# Shaping a minibinder for a Sel1 repeat protein

A phenylalanine flanked by small aliphatic side chains marks this site on a Sel1 repeat family protein from Thiospirillum jenense. The surrounding helices add further aromatic rings, leucines and charged groups.

Target sequence: MQLLAEQGNAKAQSNLGVMYENGRGVAQDYAEAVRWFRKAADQGDAKAQLNFGVKYFEGRGIKQDYAEALRWFRKAADQGFAQAQSNLGVMYAEGQGVTQDDAEALKWFKLAEAAGNTDATKACAELSKLMTPEQIATAQQRATEWMQKRQATAPQ

Starting binder, 86 residues: SGSVYGVFAFIVKRALRLAKEGKLSEEEAREIQRRQADYLVRVYSPEALREQARAAWEAVREEFGEEYANEQLREFLRYLREAARR

This is the structural model for those sequences.
Amino acid sequence: MQLLAEQGNAKAQSNLGVMYENGRGVAQDYAEAVRWFRKAADQGDAKAQLNFGVKYFEGRGIKQDYAEALRWFRKAADQGFAQAQSNLGVMYAEGQGVTQDDAEALKWFKLAEAAGNTDATKACAELSKLMTPEQIATAQQRATEWMQKRQATAPQ
Amino acid sequence: SGSVYGVFAFIVKRALRLAKEGKLSEEEAREIQRRQADYLVRVYSPEALREQARAAWEAVREEFGEEYANEQLREFLRYLREAARR
Repeated sequence: MQLLAEQGNAKAQSNLGVMYENGRGVAQDYAEAVRWFRKAADQGDAKAQLNFGVKYFEGRGIKQDYAEALRWFRKAADQGFAQAQSNLGVMYAEGQGVTQDDAEALKWFKLAEAAGNTDATKACAELSKLMTPEQIATAQQRATEWMQKRQATAPQ
Repeated sequence: SGSVYGVFAFIVKRALRLAKEGKLSEEEAREIQRRQADYLVRVYSPEALREQARAAWEAVREEFGEEYANEQLREFLRYLREAARR
């Protein structure tokens, strides 16, 4: 794994980052995790983009920065990665790195639910109970538009 | 696992904020918390459940202060015990 990561393999880099984060097979080291996640994330690996965003969100191994976390979560979310979509939902609901917006939060939770994230199903149910019908309709429209644009860019 | 402080923490914190603002009754906020306890017991291992509870406590403490967070945690632990018996 480490040799492949040193040779530029993005999946190996992402996995090595996880090993340093959890102290699995190596001593736990958040700065090393960040270094490997950055390399894989720069290559477009969605799991690494998610994990790199989490490091910015937490400020572990790197200085905390919600704007950077949001940017990296958006990259992974646009690839359909359900956990990144759920994290965007949380950030919009709480106004972290963005202006608070429940309709945008519900949009991302609906997309995460559609991608199989069961916590997002719970978020959709609970958040919508606290929203107006207009906000819910806006969220549905935005989720539909996002899905349509993704389908329109898929190769035939 | 790639989560930021979790859907549970956000839901509970939102309910408590609305209750303090008078936009939810105390009973409505308790019902939301009970639903979260039911979910956590069904979906999470005991270790993951404790981490979710800690994250929620930290989120509530940051916004509302430690005394309030401790009070809410005590009630939430009661809901968790009730949910586990079902």

All structures and outcomes here come from computational prediction, with no assay behind them. Each step makes several binder replacements in the parent sequence, the best design so far, and is compared with it.

## Step 1: V to L at position 7, F to M at 10, K to Y at 13, R to I at 17

In binder helix 1, V7 rests on target D119 and A123, and F10 on A93, E94, F109 and L127. K13 and R17 form salt bridges with target E94.

The variant is a far poorer predicted binder, with no reliable placement on the target. Removing both partners of E94 may contribute.

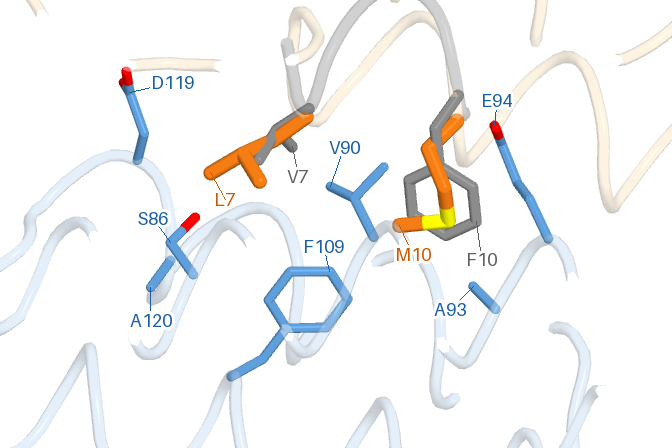
V to L at position 7 and F to M at 10 near target V90 and F109, with old side chains gray, new ones orange and target residues blue. These views use one predicted model apiece and draw its polar contacts as dashes; the text counts only contacts that most of the models share.

## Step 2: Y to F at position 5, R to Y at 17, L to R at 24, I to S at 32

Binder Y5 grazes target F57 and V90, and I32 grazes E126. R17 pairs with target E94, while loop residue L24 meets L130.

The calculation strongly disfavors this set and finds no dependable pose. Losing a salt bridge while bringing charge beside a leucine is a plausible cause.

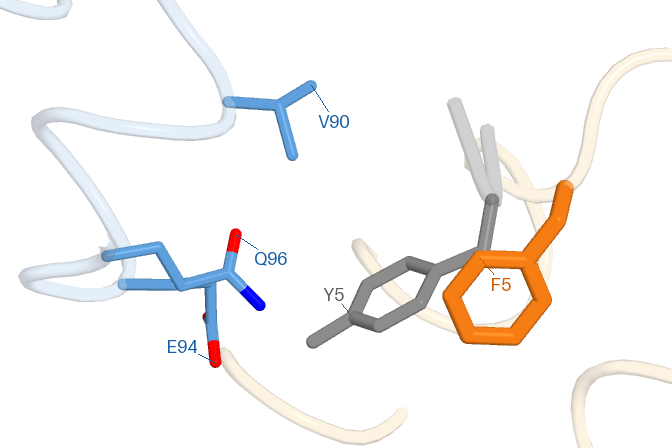
Y to F at position 5, overlaid on the parent pose near target V90, E94 and Q96.

## Step 3: F to Y at position 10, R to Q at 14, R to E at 35

Binder F10 lies against target F109. R14 bonds to the backbone of target A93 and pairs with D102, while R35, in helix 2, pairs with E126.

These replacements are expected to reduce affinity sharply. Y10 loses target L127, Q14 only touches L130, and binder Q36 releases E126. E35 now faces that same glutamate, suggesting that repulsion compounds the loss of two salt bridges.

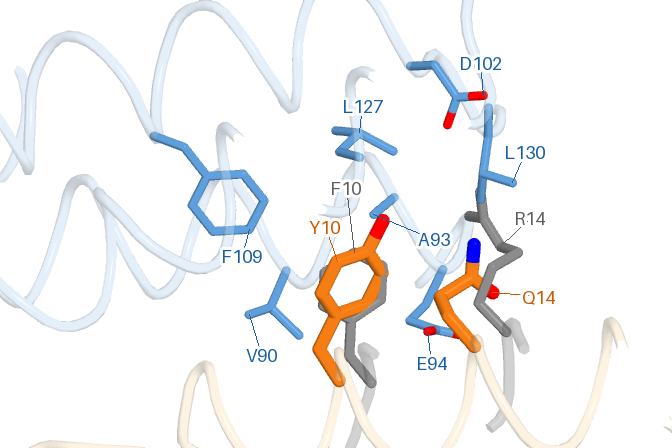
F to Y at position 10 and R to Q at 14, with target D102, F109 and L127.

## Step 4: S to M at position 3, F to M at 10, I to T at 32

Binder S3, in the opening loop, skims target V54, Q83 and N87. F10 covers the target's F109 patch, and I32 hardly reaches E126.

The result is a better predicted binder and becomes the parent sequence. M3 settles on target Q83, M10 trades L127 for V90, and T32 stays peripheral. Flexible methionines may follow the surface more closely, although no replacement is tested alone.

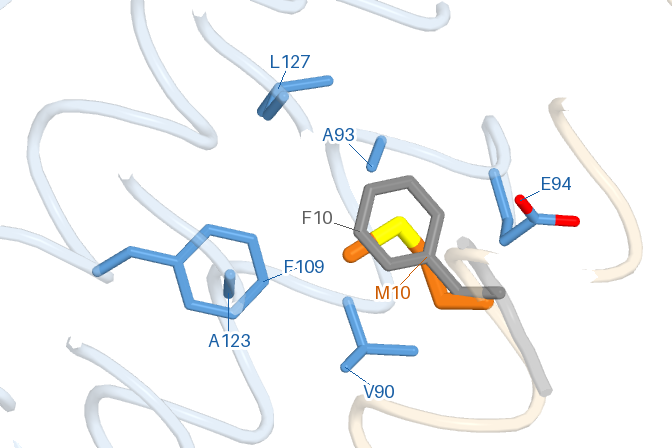
F to M at position 10 among target V90, A93, F109 and L127.

## Step 5: M to L at position 10, I to L at 11, R to K at 35, Y to R at 44

Binder M10 contacts target V90, A93, E94 and F109, and I11 contacts K122 and E126. R35 pairs with target E126, and loop residue Y44 hydrogen-bonds to D119.

The set is expected to hurt considerably. L10 keeps the same neighbors and R44 pairs with target D119, but L11 loses K122, and neither K35 nor Q36 bonds to E126. Lysine may lack the reach of arginine here.

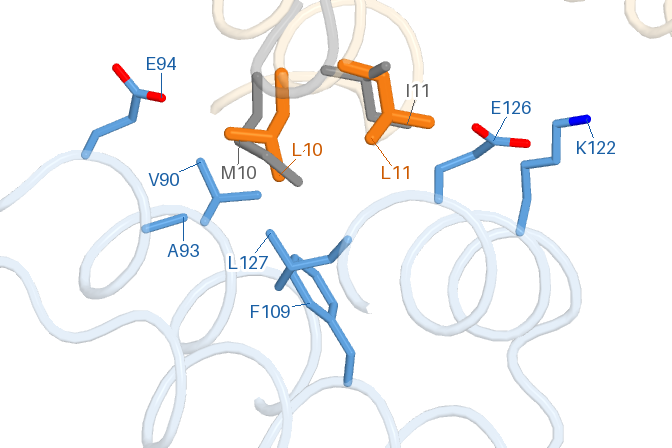
M to L at position 10 and I to L at 11, beside target F109, K122 and E126.

## Step 6: S to A at position 1, V to L at 7, I to E at 11

Binder S1 brushes target E21, V7 sits on D119 and A123, and I11 lies along K122 and E126.

Predicted binding is much poorer, and the pose is uncertain. E11 may repel target E126, and leucine may be too bulky at position 7, which would also fit step 1.

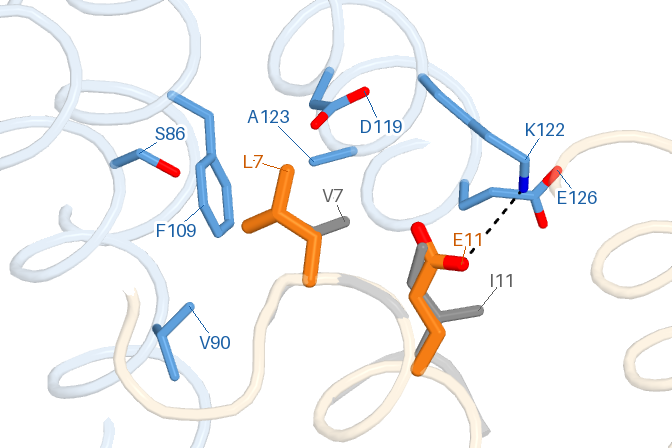
V to L at position 7 and I to E at 11, near target A123 and E126.

## Step 7: M to S at position 3, M to F at 10, V to R at 43, Y to F at 68

Binder M3 touches target Q83 and M10 the F109 patch. Binder V43 and Y68 make no lasting contact.

This combination is heavily disfavored by the calculation, even though R43 bonds to target T118 and pairs with D119. S3 loosens from target Q83 and F10 exchanges V90 for L127, consistent with the methionines having mattered in step 4.

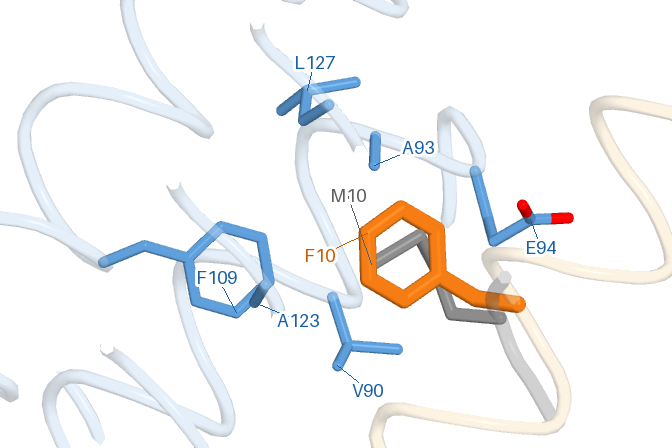
M to F at position 10, with target V90, F109 and L127.

## Step 8: Y to I at position 5, R to V at 14, L to H at 24, Q to L at 36

Binder Y5 leans on target F57, and R14 engages A93, D102 and L130. L24 grazes target L130, and Q36 hydrogen-bonds to E126.

Expected affinity falls steeply. I5 gains target V54, F73 and N87, and H24 meets K129, but V14 cannot pair with D102 and L36 disengages. Binder R17 also loses its salt bridge, so the added packing apparently cannot repay the polar losses.

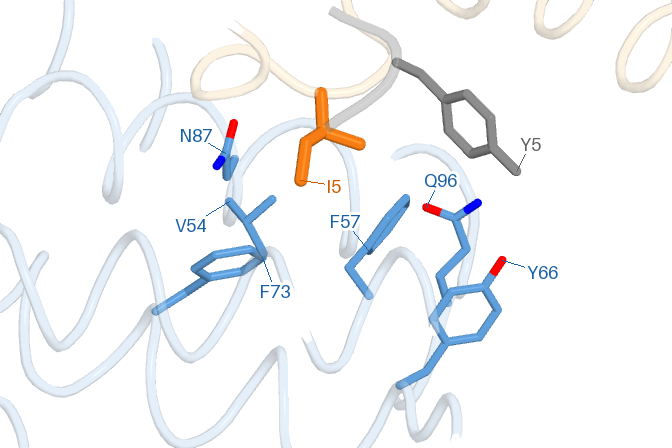
Y to I at position 5 near target V54, F57, F73 and N87.

## Step 9: G to A at position 6, M to L at 10, R to Q at 35, Q to R at 36

Binder G6 lightly touches target V90, M10 covers the F109 patch, and R35 and Q36 both hold E126.

A far poorer predicted binder results, without a trustworthy pose. Moving the arginine along by one position may break its pairing with E126, though no contacts are available to confirm this.

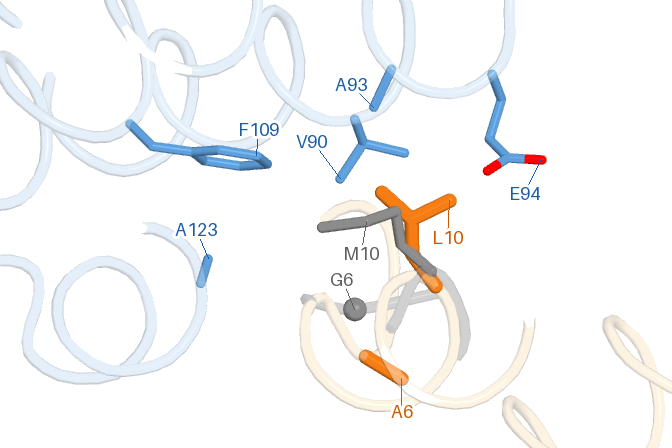
M to L at position 10 and G to A at 6, beside target V90 and F109.

## Step 10: V to A at position 4, G to Y at 6, R to K at 14, R to P at 17

Binder V4 nestles against target F57, F73 and N87, with G6 near V90. R14 and R17 pair with target D102 and E94, respectively.

The changes are expected to hurt badly, and no clear binding mode emerges. Proline at 17 removes a charge and probably disrupts helix 1, while tyrosine may crowd the loop.

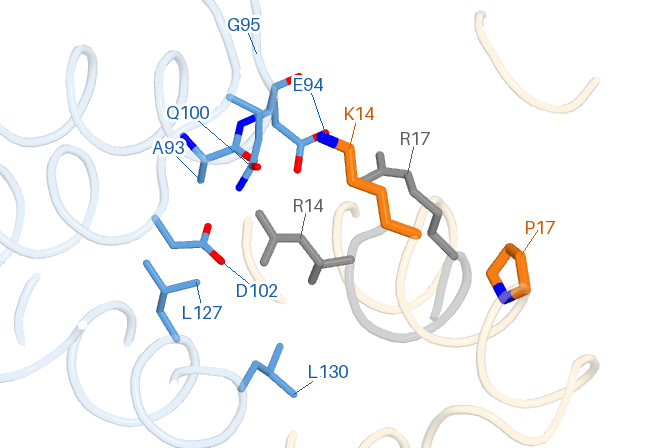
R to K at position 14 and R to P at 17, overlaid on the parent pose near target E94 and D102.

## Step 11: V to P at position 4, R to K at 14, Q to I at 36, L to I at 80

Binder V4 contacts target F57, F73 and N87, R14 engages A93, D102 and L130, and Q36 bonds to E126. Binder L80 lies outside the interface.

The calculation favors this set, and all four replacements are carried forward. P4 keeps target F57, while binder M3 moves onto F57, F73 and N87. K14 retains the salt bridge and lies along target L127 and L130, whereas I36 scarcely meets E126. Proline may shape the loop so that methionine reaches the aromatic rings.

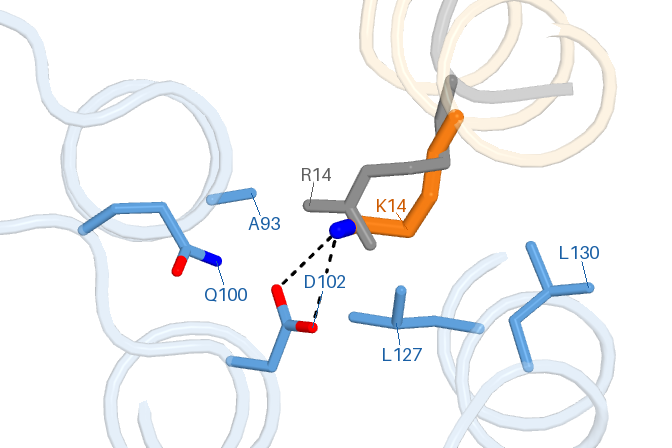
R to K at position 14, with target D102, L127 and L130.

## Step 12: F to N at position 8, M to F at 10, T to I at 32

In binder helix 1, F8 rests on target D119 and K122, and M10 on A93, E94 and F109. T32 skirts target E126 and L130.

This variant is a poorer predicted binder. N8 hydrogen-bonds to target D119 but leaves K122, F10 adds V90, and I32 remains marginal. With gains as well as losses, the contacts offer no clear explanation.

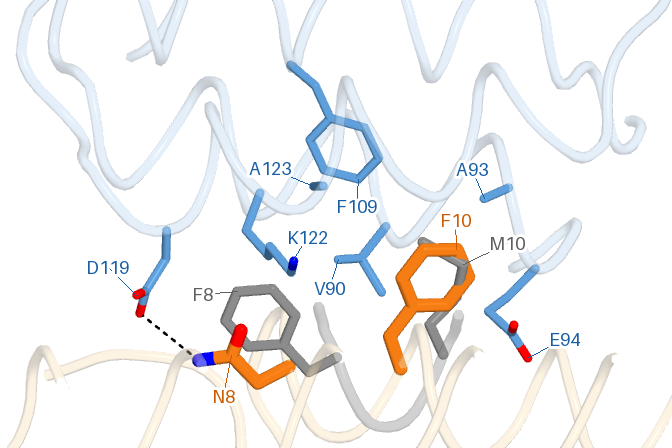
M to F at position 10 and F to N at 8, near target F109, D119 and K122.

## Step 13: V to P at position 7, F to L at 8, V to A at 41, A to V at 56

Binder V7 sits among target V90, F109 and A123, with F8 on D119 and K122. Binder V41 and A56 have no steady target partner.

The replacements are expected to enhance affinity, and all enter the parent sequence. P7 keeps valine's contacts and L8 adds target A123. Binder I11 gains target L127, I36 gains E126, and Y39 bonds to the D119 backbone. Proline is readily accommodated at the start of a helix, and the smaller leucine may allow closer seating.

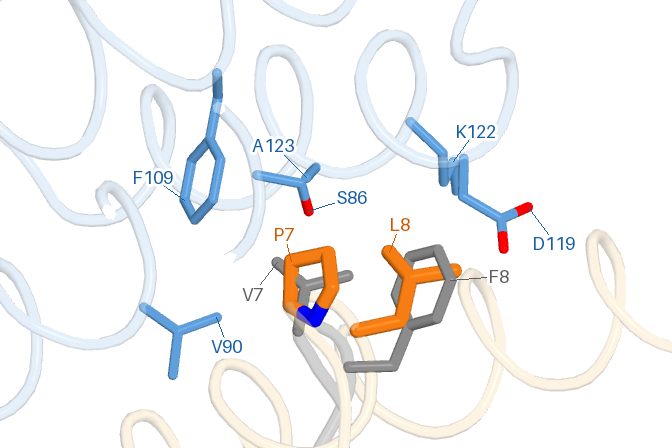
V to P at position 7 and F to L at 8, with target V90, F109, K122 and A123.

## Step 14: L to V at position 8, L to F at 18, L to I at 24

Binder L8 spans target D119, K122 and A123, while L18 and L24 both touch L130.

Predicted binding is essentially unchanged, so the parent sequence stays. V8 keeps only target K122, but F18 and I24 still meet L130, and P7 gains D119. These positions seem to tolerate some variety in nonpolar shape.

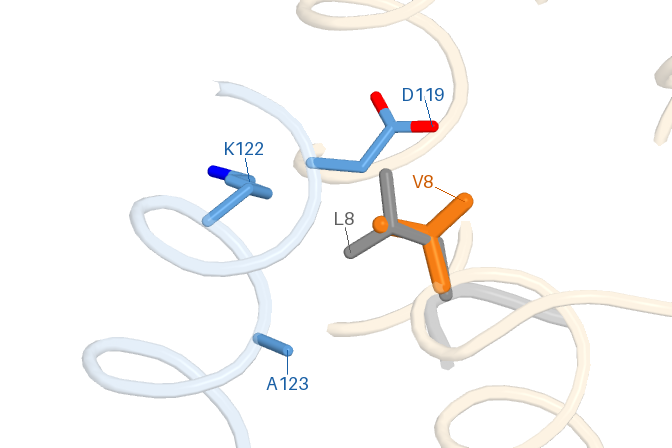
L to V at position 8 beside target D119, K122 and A123.

## Step 15: G to D at position 2, I to V at 11, K to E at 14, A to G at 15

Binder G2 skims target V54 and E58, and A15 skims L130. I11 contacts target A123, E126 and L127, and K14 pairs with D102.

The calculation strongly disfavors the variant and cannot place it reliably. The new acids probably repel target E58 and D102, and glycine may weaken the helix.

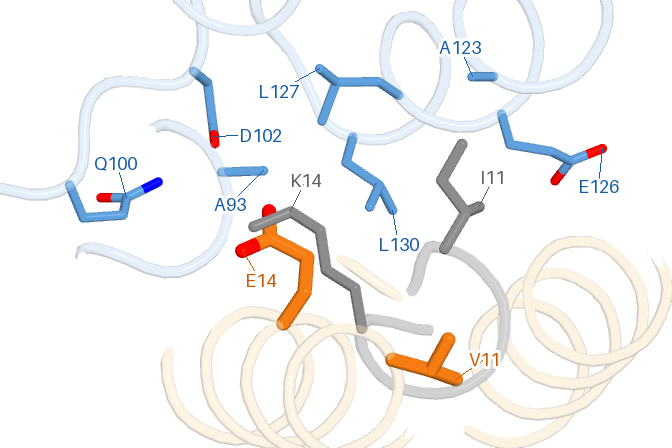
K to E at position 14 and I to V at 11, near target D102, E126 and L127.

## Step 16: L to F at position 8, R to E at 35, Y to V at 39, Y to I at 44

Binder L8 lies over target D119, K122 and A123, and R35 pairs with E126. Both tyrosines hydrogen-bond to target D119, and Y39 also bonds to the T118 backbone.

A large loss of affinity is predicted. F8 loses target A123, V39 keeps only K122, and I44 detaches. E35 pairs with target K122 but sits close to E126. The missing hydroxyl bonds and the charge repulsion are likely costs.

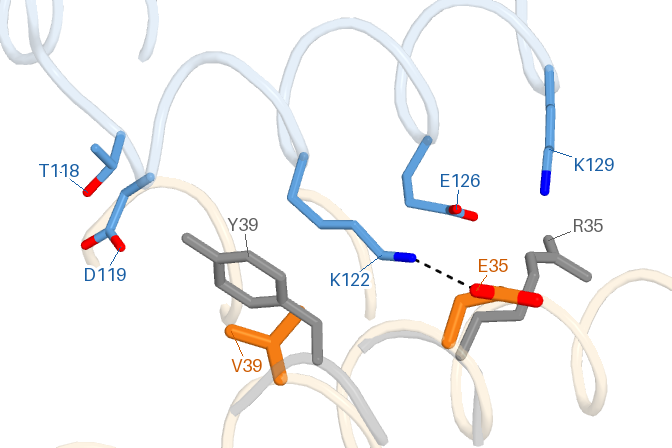
R to E at position 35 and Y to V at 39, with target D119, K122 and E126.

## Step 17: M to S at position 3, P to N at 7, K to Q at 14

Binder M3 covers target F57, F73 and N87, P7 meets V90, F109 and A123, and K14 pairs with D102.

The set is expected to hurt. S3 leaves the aromatic rings, N7 trades target V90 for a hydrogen bond to S86, and Q14 bonds only to the A93 backbone. The new bonds seem not to offset the lost packing and charge.

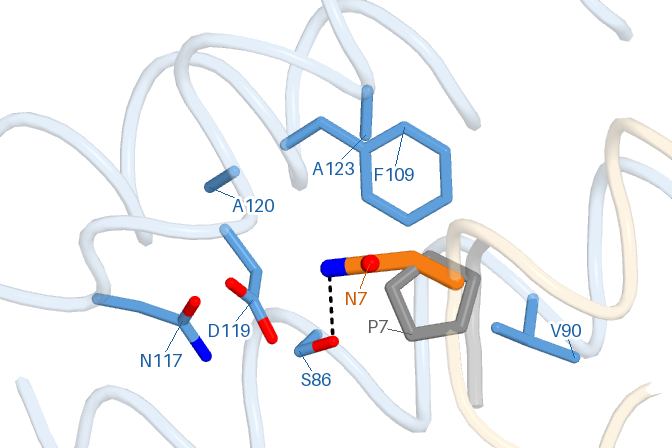
P to N at position 7 among target S86, V90, F109 and A123.

## The final design

The best design comes from step 13 and carries the replacements of steps 4, 11 and 13. It is a far better predicted binder than the start.

Final sequence: SGMPYGPLAMIVKKALRLAKEGKLSEEEARETQRRIADYLARVYSPEALREQARAVWEAVREEFGEEYANEQLREFLRYIREAARR

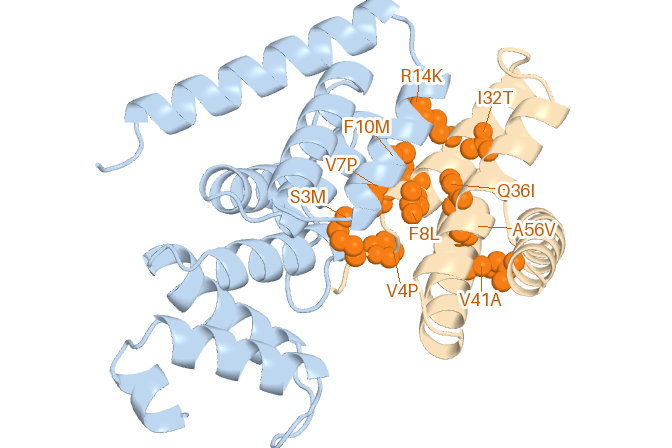
The final complex, with the target pale blue, the binder pale orange and side chains that differ from the start as orange spheres.

## What this target wants from a binder

Because the replacements come in groups, preferences at single positions are inferences. The predictions favor a nonpolar center, with binder M3 and P4 at the target's F57 and F73 patch, compact P7 and flexible M10 around V90 and F109, and L8 and I11 beside A123. Binder positions 18 and 24 accept more than one hydrophobic shape against target L130.

Around that center, the predictions favor partners for the target's acids: binder K13 and R17 for E94, lysine or arginine at 14 for D102, R35 for E126, and the hydroxyls of Y39 and Y44 for D119. They disfavor designs with acids at binder positions 11, 14 or 35, leucine at 7 or proline at 17, and those that give up these salt bridges for extra packing.